Tuning a minibinder against 6-carboxy-5,6,7,8-tetrahydropterin synthase

Our target is a bacterial 6-carboxy-5,6,7,8-tetrahydropterin synthase: MTASTGERELVTIELYKEAMKFSAGHFTIFSADRRERMHGHNFAVQVSITGEPDDNGMMGDYGQFKRIVSGLCAGLDEWFLLPGRSPHLKLRDDGECVYAEFAGRTLPFLRSEVQVLPIRNITVEELARYLCARLVDDGQVLAVAPIHALTVKVSSGPGQLGAASWRRGA

We start from this 86-residue minibinder: SEEEEKKLKEKLKKEGKEIVEKLIKEGKFKRNLVIINLGKEIPEDAKVVNMTFNVDGKIYNVDYILDKNNKILRIIVQKGKEEEEQ

The two are predicted to dock like this:
């Protein structure tokens, strides 16, 4: 059935798969002089994609969406994550180690064990913003189908969920 | 403005690719990560511009941390995956 010119049917798909997860170490920074001790979570990721289905009622290749999201998750799996945009954490590297200085005390990490994310804090809400930005700015998801909106949700376990959204033209 | 933001992104994209190519030439990517600190502190209102480059089939992420005046404070360059180099 042909749709009329100027009208668009929008549908939302939810991607919630076993492979959309990553285990990572982190600590939350509360202030210039308080942070958590180092620990880790199994983070789970869910993505909502809103867009225009094709003439066969399909929102593009589900497998492509899954691969893109799972690939970003795999890039974070088994790393210790440091917040590269934190005003409370001085970062430098000597080619072998990354040194994270907090409140006058320094934590050395082997650089093969750590990633530095361009976010303020390694929290579920900031990880959601990071992943959402990667999906949009890299153009990977937007190239798969006519996408109008994205929502990324990140969970570190029961009772903690952060979300971030993007909308075309907003 | 939208035009100013687009112009900034284009400038950062050109400079970011040059940084990646220079670091590759200098052998800096025996490791996954290079941090370039240009500013003294990161303010609470800092901004981020993210870039991804493909150079010879390898993915490089370049993340710019900027102050509110678009001065570059920190550049974080990371390979998309870890590779062992001999």
């Amino acid at each position: 059935m042909t749709a009329s010119t100027g009208e668009r049917e929008l549908v939302t798909i939810e991607l919630y798969k076993e492979a959309m997860k990553f285990s990572a170490g982190h600590f939350t920074i509360f202030s210039a002089d308080r942070r958590e001790r180092m620990h880790g979570h199994n983070f789970a990721v869910q993505v909502s994609i809103t867009g225009e289905p094709d003439d066969n009622g399909m929102m593009g290749d589900y497998g492509q969406f899954k691969r893109i999201v799972s690939g970003l998750c795999a890039g974070l799996d088994e790393w210790f994550l440091l917040p590269g945009r934190s005003p409370h954490l001085k970062l430098r590297d000597d080619g072998e180690c990354v040194y994270a200085e907090f409140a006058g005390r320094t934590l050395p990490f082997l650089r093969s064990e750590v990633q530095v994310l361009p976010i303020r804090n390694i929290t579920v809400e900031e990880l959601a913003r990071y992943l959402c930005a990667r999906l949009v700015d890299d153009g990977q998801v937007l190239a798969v189908a006519p996408i109008h909106a994205l929502t990324v949700k990140v969970s570190s376990g029961p009772g903690q969920l952060g979300a971030a959204s993007w909308r075309r033209g907003a | 403005s939208e035009e100013e933001e687009k112009k900034l992104k284009e400038k950062l994209k050109k400079e970011g690719k040059e940084i990646v190519e220079k670091l590759i030439k200098e052998g800096k990517f025996k490791r996954n990560l290079v941090i370039i600190n240009l500013g003294k502190e990161i303010p609470e209102d800092a901004k981020v511009v993210n870039m991804t480059f493909n150079v010879d089939g390898k993915i490089y992420n370049v993340d710019y941390i900027l102050d509110k005046n678009n001065k570059i404070l920190r550049i974080i360059v990371q390979k998309g995956k870890e590779e062992e180099e001999q």

The site on the target takes in strand residues L91, D93, V98 and V116, loop residues G84 to P87 and P118, and helical residues R111 and R134. The binder meets it with four strands and their neighboring loops. Every structure here is predicted, and every verdict on binding is computed from those structures rather than measured. Each round is compared with the best design so far, which I call the working design.

We begin with Q to N at position 78, in the binder's fourth strand. The glutamine lies against the target's V116 and hydrogen bonds to its backbone. The calculation favors the mutation. Asparagine keeps the hydrogen bond, and the binder's N32 now reaches the target's W79 and the backbone of V114. The shorter amide may let the two surfaces settle closer together. N78 joins the working design.

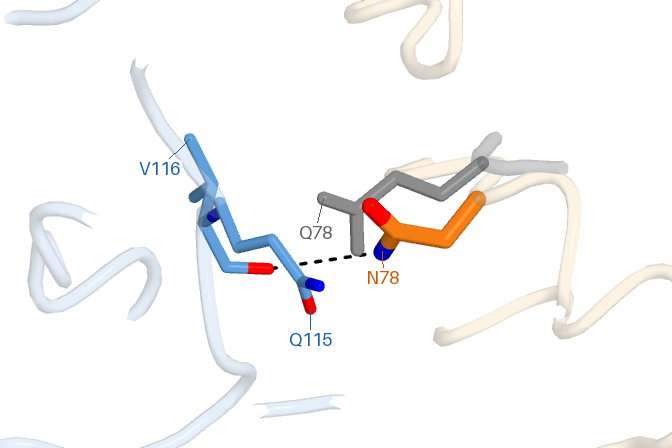
Q to N at position 78, with the old side chain in gray, the new one in orange, and the target's Q115 and V116 in blue. Throughout, dashed lines are the polar contacts of just the one model drawn; the text goes by what most predictions agree on, which may be fewer bonds.

Round two is N to L at position 50, in the second strand, where the asparagine rests against the target's R134. This is favored as well. Leucine keeps that contact and adds the target's P118 and A133. A proline ring, a methyl group and the aliphatic stem of an arginine make a fairly greasy patch, which probably suits leucine better than an amide. We carry L50 forward.

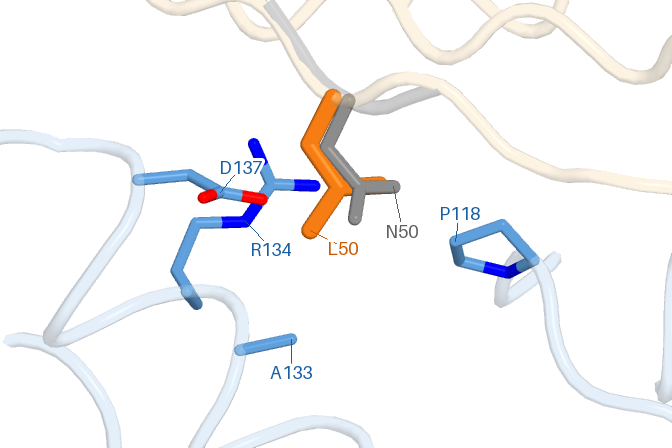
N to L at position 50, beside the target's P118, A133 and R134.

Next comes R to A at position 74, in the fourth strand. The arginine hydrogen bonds to the target's backbone at G84 and leans on L91. The calculation strongly disfavors this change. Alanine makes no lasting contact, and the binder's R31, N32 and I35 lose interactions too. That spread suggests the arginine helps hold a whole stretch of interface in place, and we keep it.

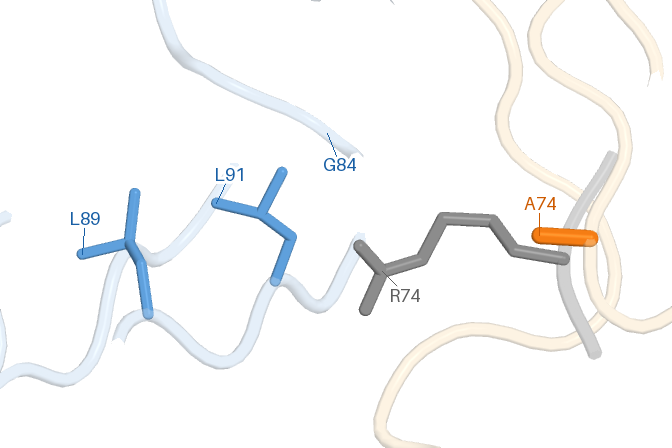
R to A at position 74, near the target's G84, L89 and L91.

Round four pairs R to E at position 31 with I to A at position 76. The binder's R31, in a loop, touches the target's R111, while I76, in the fourth strand, sits on G84 and V116. The pair is heavily disfavored. Glutamate still meets R111, but alanine loses hold of the target, and contacts drop away at the binder's L33, I35 and I42. I suspect the missing bulk at 76, though this round cannot separate the mutations. Neither is kept.

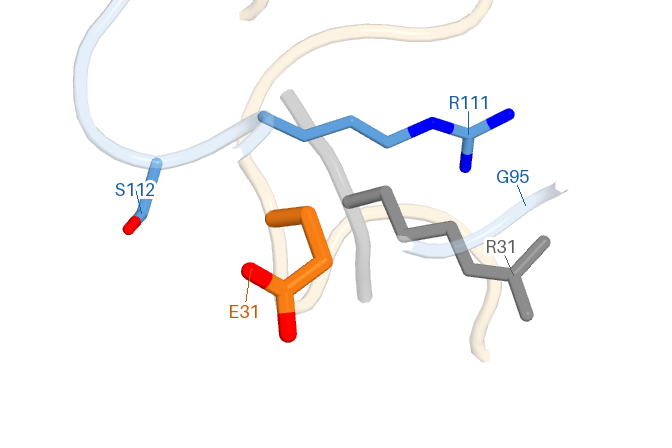
R to E at position 31, near the target's R111 and S112.

Now take I to R at position 42, a loop residue nestled against the target's R85 and S86. Here the computed result is much worse. The arginine finds no stable partner, and although the binder's P43 moves onto R85, its N32 loses the bond to V114. We have likely traded a useful hydrophobic contact for a positive charge beside another positive charge. Isoleucine stays.

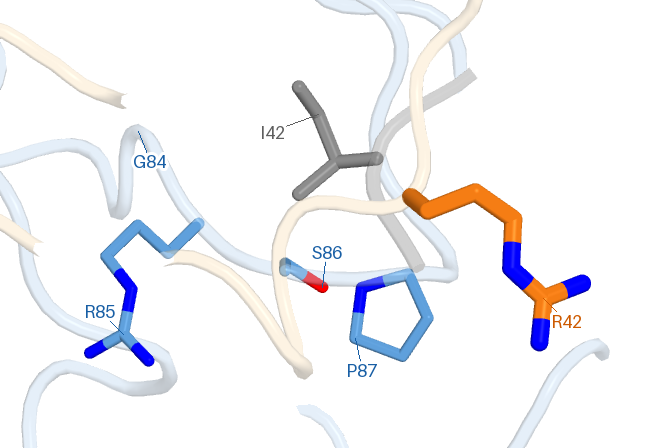
I to R at position 42, beside the target's G84, R85, S86 and P87.

Round six is I to V at position 35, in the first strand. The isoleucine touches the target's D93 and V98, and its backbone hydrogen bonds to D93. The calculation is essentially indifferent. Valine preserves that bond and rests on the target's V116 instead, so either branched side chain seems to serve. The working design is unchanged.

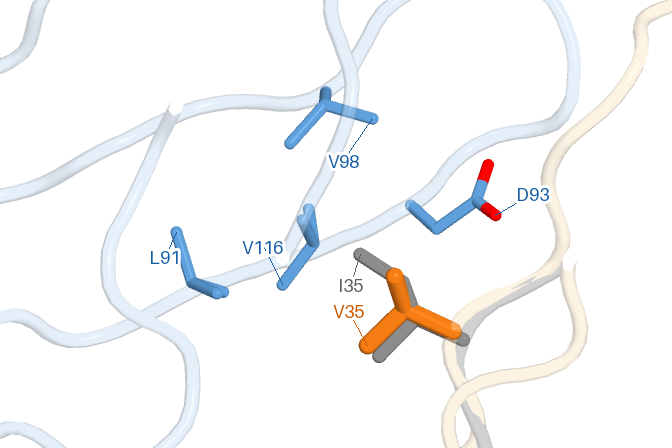
I to V at position 35, among the target's L91, D93, V98 and V116.

Round seven brings E to A at position 44, V to I at 48, L to Y at 50 and N to H at 61. On the target, the loop residue E44 touches P87, V48 touches R85 and P118, L50 covers P118, A133 and R134, and N61, in the third strand, meets R134. The set is strongly disfavored and dropped. The prediction cannot place this binder reliably, so we have no new contacts to read. Crowding around P118 is conceivable, but no single mutation can be blamed.

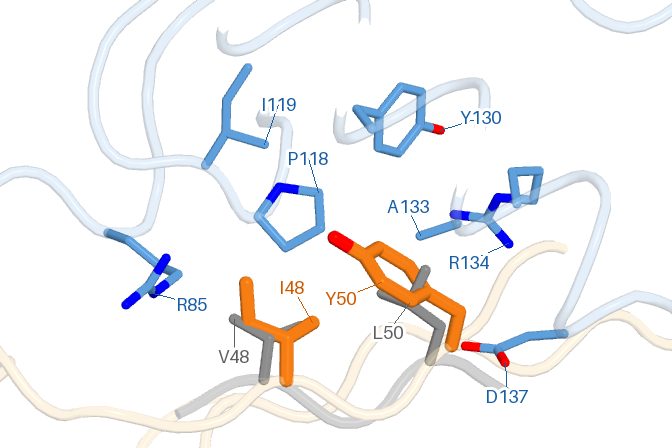
L to Y at position 50 and V to I at position 48, with the target's R85, P118, Y130, A133 and R134.

Then we have L to W at position 50 on its own, replacing the leucine that covers the target's P118, A133 and R134. It is disfavored. Tryptophan keeps those partners and even adds Y130, so the contacts alone do not explain the loss. Perhaps the rigid indole fits the patch less comfortably than leucine, which we retain.

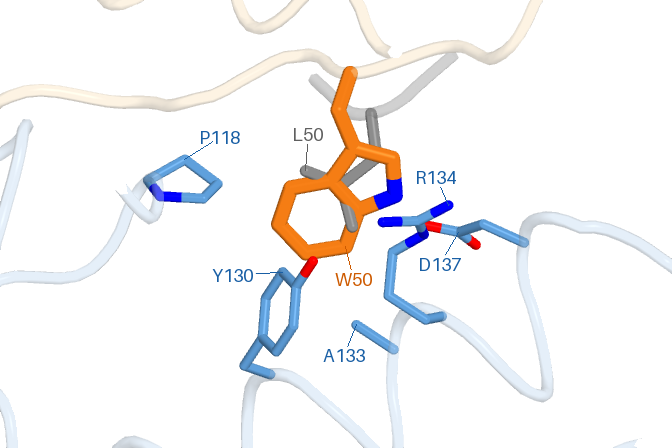
L to W at position 50, with the target's P118, Y130, A133 and R134.

Round nine tests I to A at position 76 by itself, shortening the side chain that lies on the target's G84 and V116. The calculation disfavors it by a wide margin and finds no dependable binding arrangement. This mutation is therefore enough to account for the setback in round four. Glycine leaves the target's backbone exposed, and isoleucine presumably fills the space between it and V116. I76 remains.

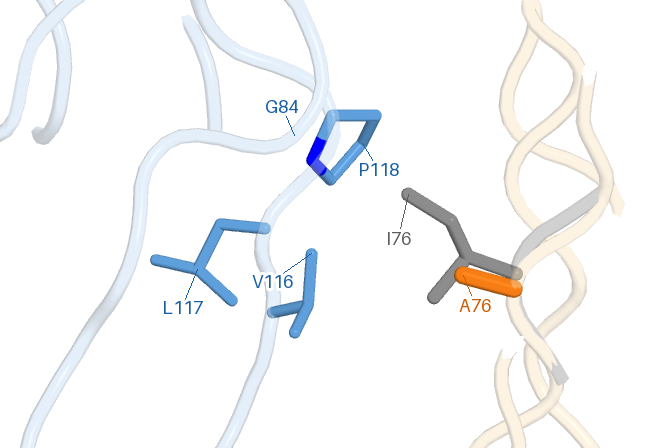
I to A at position 76, with the variant overlaid on the earlier design's pose near the target's G84, V116 and P118.

We return to the fourth strand with R to N at position 74, replacing the arginine that bonds to the target's G84 backbone and touches L91. This is disfavored, though less severely than alanine was. Asparagine only grazes G84. It can donate hydrogen bonds, but apparently lacks the reach to do the arginine's job, so R74 stays.

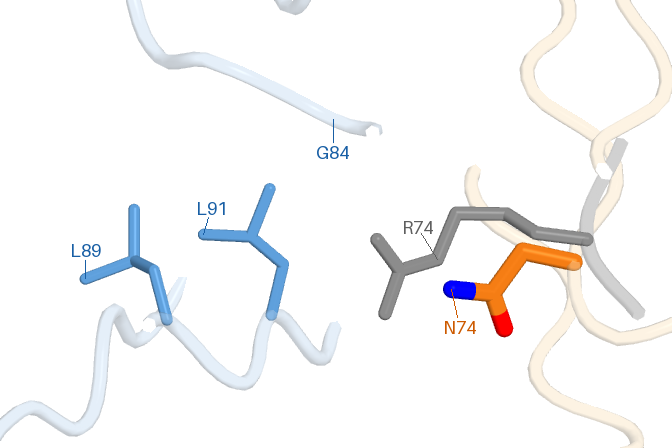
R to N at position 74, near the target's G84, L89 and L91.

Round eleven combines R to D at position 31 with L to G at position 33. The arginine touches the target's R111, and the leucine, in the first strand, lies on V116 while its backbone bonds to R111. The calculation favors the combination. Aspartate stays against R111 and glycine keeps the backbone bond. The leucine's contact is gone, but the binder's I35 gains L91 and V116, and its I76 gains P118. Removing a like charge beside R111 may help, as may making room for those isoleucines, and we cannot divide the credit. Both mutations enter the working design.

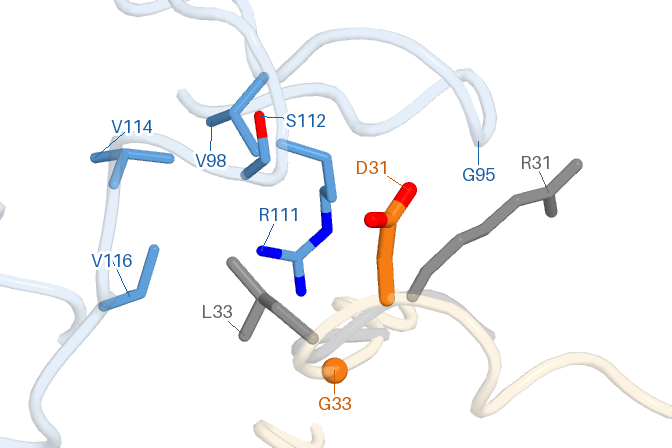
L to G at position 33 and R to D at position 31, with the target's V98, R111, S112 and V116.

Consider next L to R at position 50, again at the target's P118, A133 and R134. This one is sharply disfavored. The new arginine forms a salt bridge with the target's D138, but it also sits close to the positive R134. The binder shifts, and its T52 and N61 lose their hold on R134, with T52 also leaving D138. The salt bridge probably cannot make up for repulsion and lost hydrophobic packing. We stay with leucine.

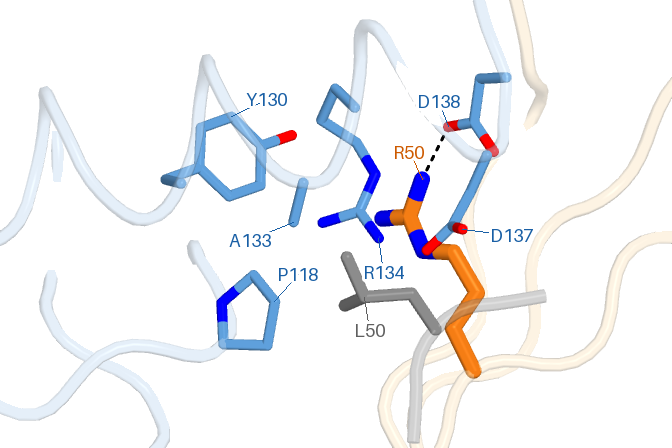
L to R at position 50, near the target's P118, R134, D137 and D138.

Round thirteen makes D to Q at position 31, N to D at 32, P to F at 43 and I to V at 76. On the target, D31 touches R111, and N32 lies on W79 while hydrogen bonding to R111 and the V114 backbone. P43 just brushes P87, and I76 covers G84, V116 and P118. The calculation strongly disfavors the group and gives no trustworthy placement. Aspartate cannot donate hydrogen bonds as asparagine does, and valine offers less bulk than isoleucine, but these are only candidate explanations. Nothing carries forward.

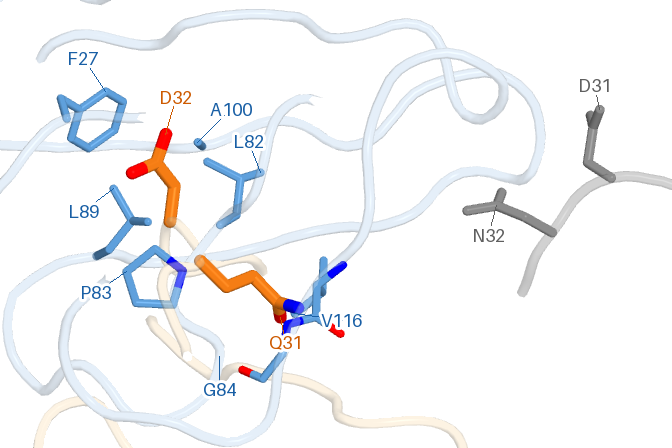
N to D at position 32 and D to Q at position 31, overlaid on the earlier design's pose, with target residues including L82, P83, G84 and V116.

Now we try E to M at position 44, where the binder's loop touches the target's P87. The computed outcome is about level. Methionine rests on the same proline, while the binder's T52 loses contact with D138. The negative charge seems dispensable here, but with no gain the working design keeps E44.

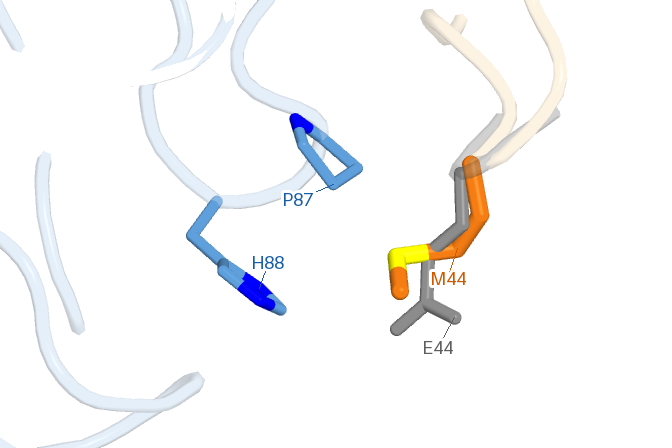
E to M at position 44, beside the target's P87 and H88.

Round fifteen is E to K at position 18, in the binder's helix, together with N to K at position 69, in a loop. Neither original residue is in regular contact with the target. The pair is neither favored nor disfavored. The lysines also stay clear of the target, which likely explains the result, although the binder's K81 does slip off the target's A74. We adopt neither.

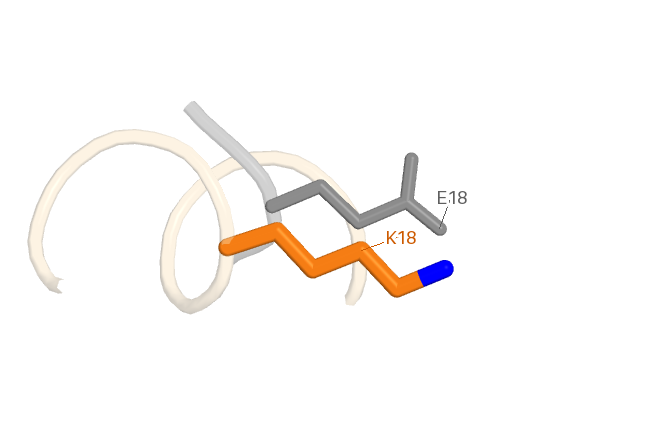
E to K at position 18, with no target residue near enough to be shown.

In round sixteen we have I to V at position 35, E to S at 44, D to S at 63 and I to V at 76. I35 now touches the target's L91, D93, V98 and V116, and E44 touches P87. D63, in the third strand, lies on P118 and forms a salt bridge with R134, while I76 spans G84, V116 and P118. The calculation comes down heavily against this set. Both valines pack only against V116, though the backbone bond at 35 survives. S44 merely skims R85 and P87, S63 keeps P118 without the salt bridge, and the binder's I65 leaves P118. The interface seems to thin in several places at once, so we cannot single out a cause, and we discard the set.

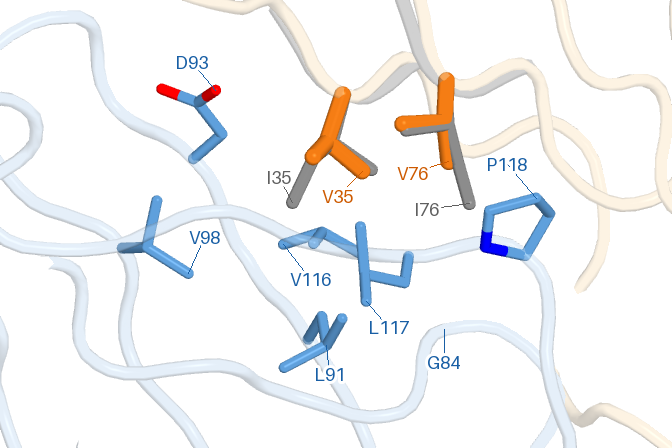
I to V at positions 35 and 76, with the target's G84, L91, D93, V98, V116 and P118.

Round seventeen brings V to P at position 34, L to F at 38, V to S at 49 and N to F at 61. V34 lightly touches the target's D93 and R111, L38 and V49 have no regular partner there, and N61 lies against R134. These mutations are favored by the calculation. P34 touches as lightly as the valine did, F38 and S49 stay off the target, and F61 rests on R134. Elsewhere, the binder's N78 gains Q115 and its N32 loses the bond to V114. An aromatic ring can pair well with arginine, but the contacts do not tell us which mutation helps. All four are kept.

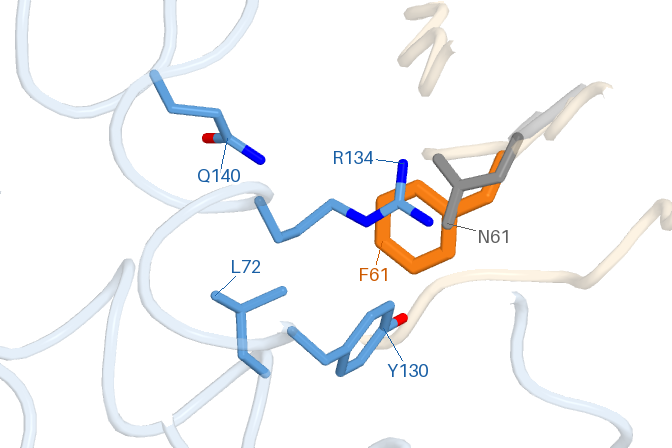
N to F at position 61, near the target's L72, Y130, R134 and Q140.

That gives us the best design overall, carrying D31, G33, P34, F38, S49, L50, F61 and N78. The calculation favors it greatly over the starting design and predicts its interface with confidence. Its sequence is: SEEEEKKLKEKLKKEGKEIVEKLIKEGKFKDNGPIINFGKEIPEDAKVSLMTFNVDGKIYFVDYILDKNNKILRIIVNKGKEEEEQ

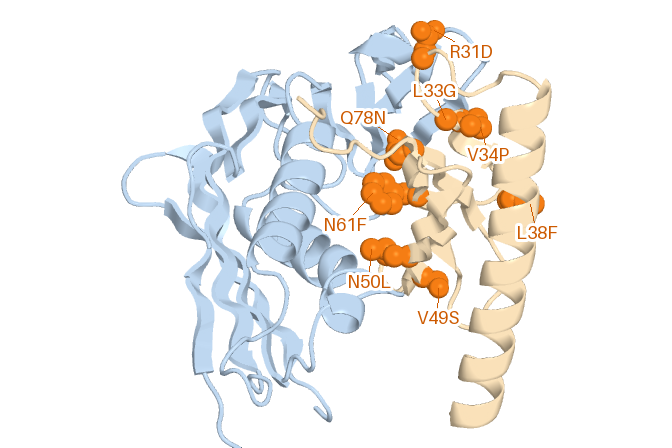
The final complex, with the target in pale blue, the binder in pale orange, and side chains that differ from the start as orange spheres.

So what does this target want from a binder? The predictions favor a long hydrogen bond donor at position 74, with arginine reaching the target's G84 backbone, and isoleucine at 76 to cover G84, V116 and P118. They favor a medium-sized hydrophobic residue at 50, with leucine across P118, A133 and R134, and isoleucine at 42 against R85 and S86. At 78, the shorter amide is preferred for bonding to the V116 backbone.

Around these, the best model keeps a branched residue at 35 with its backbone bonded to the target's D93, and a salt bridge from the binder's D63 to R134. Aspartate at 31 with glycine at 33 is favored as a pair, and phenylalanine at 61 only as part of its group. Position 44 accepts methionine, and the remote positions 18 and 69 accept lysine. What the predictions warn against is shrinking the side chains at 74 and 76, putting tryptophan at 50, and placing arginine at 42 or 50, next to the target's own R85 and R134.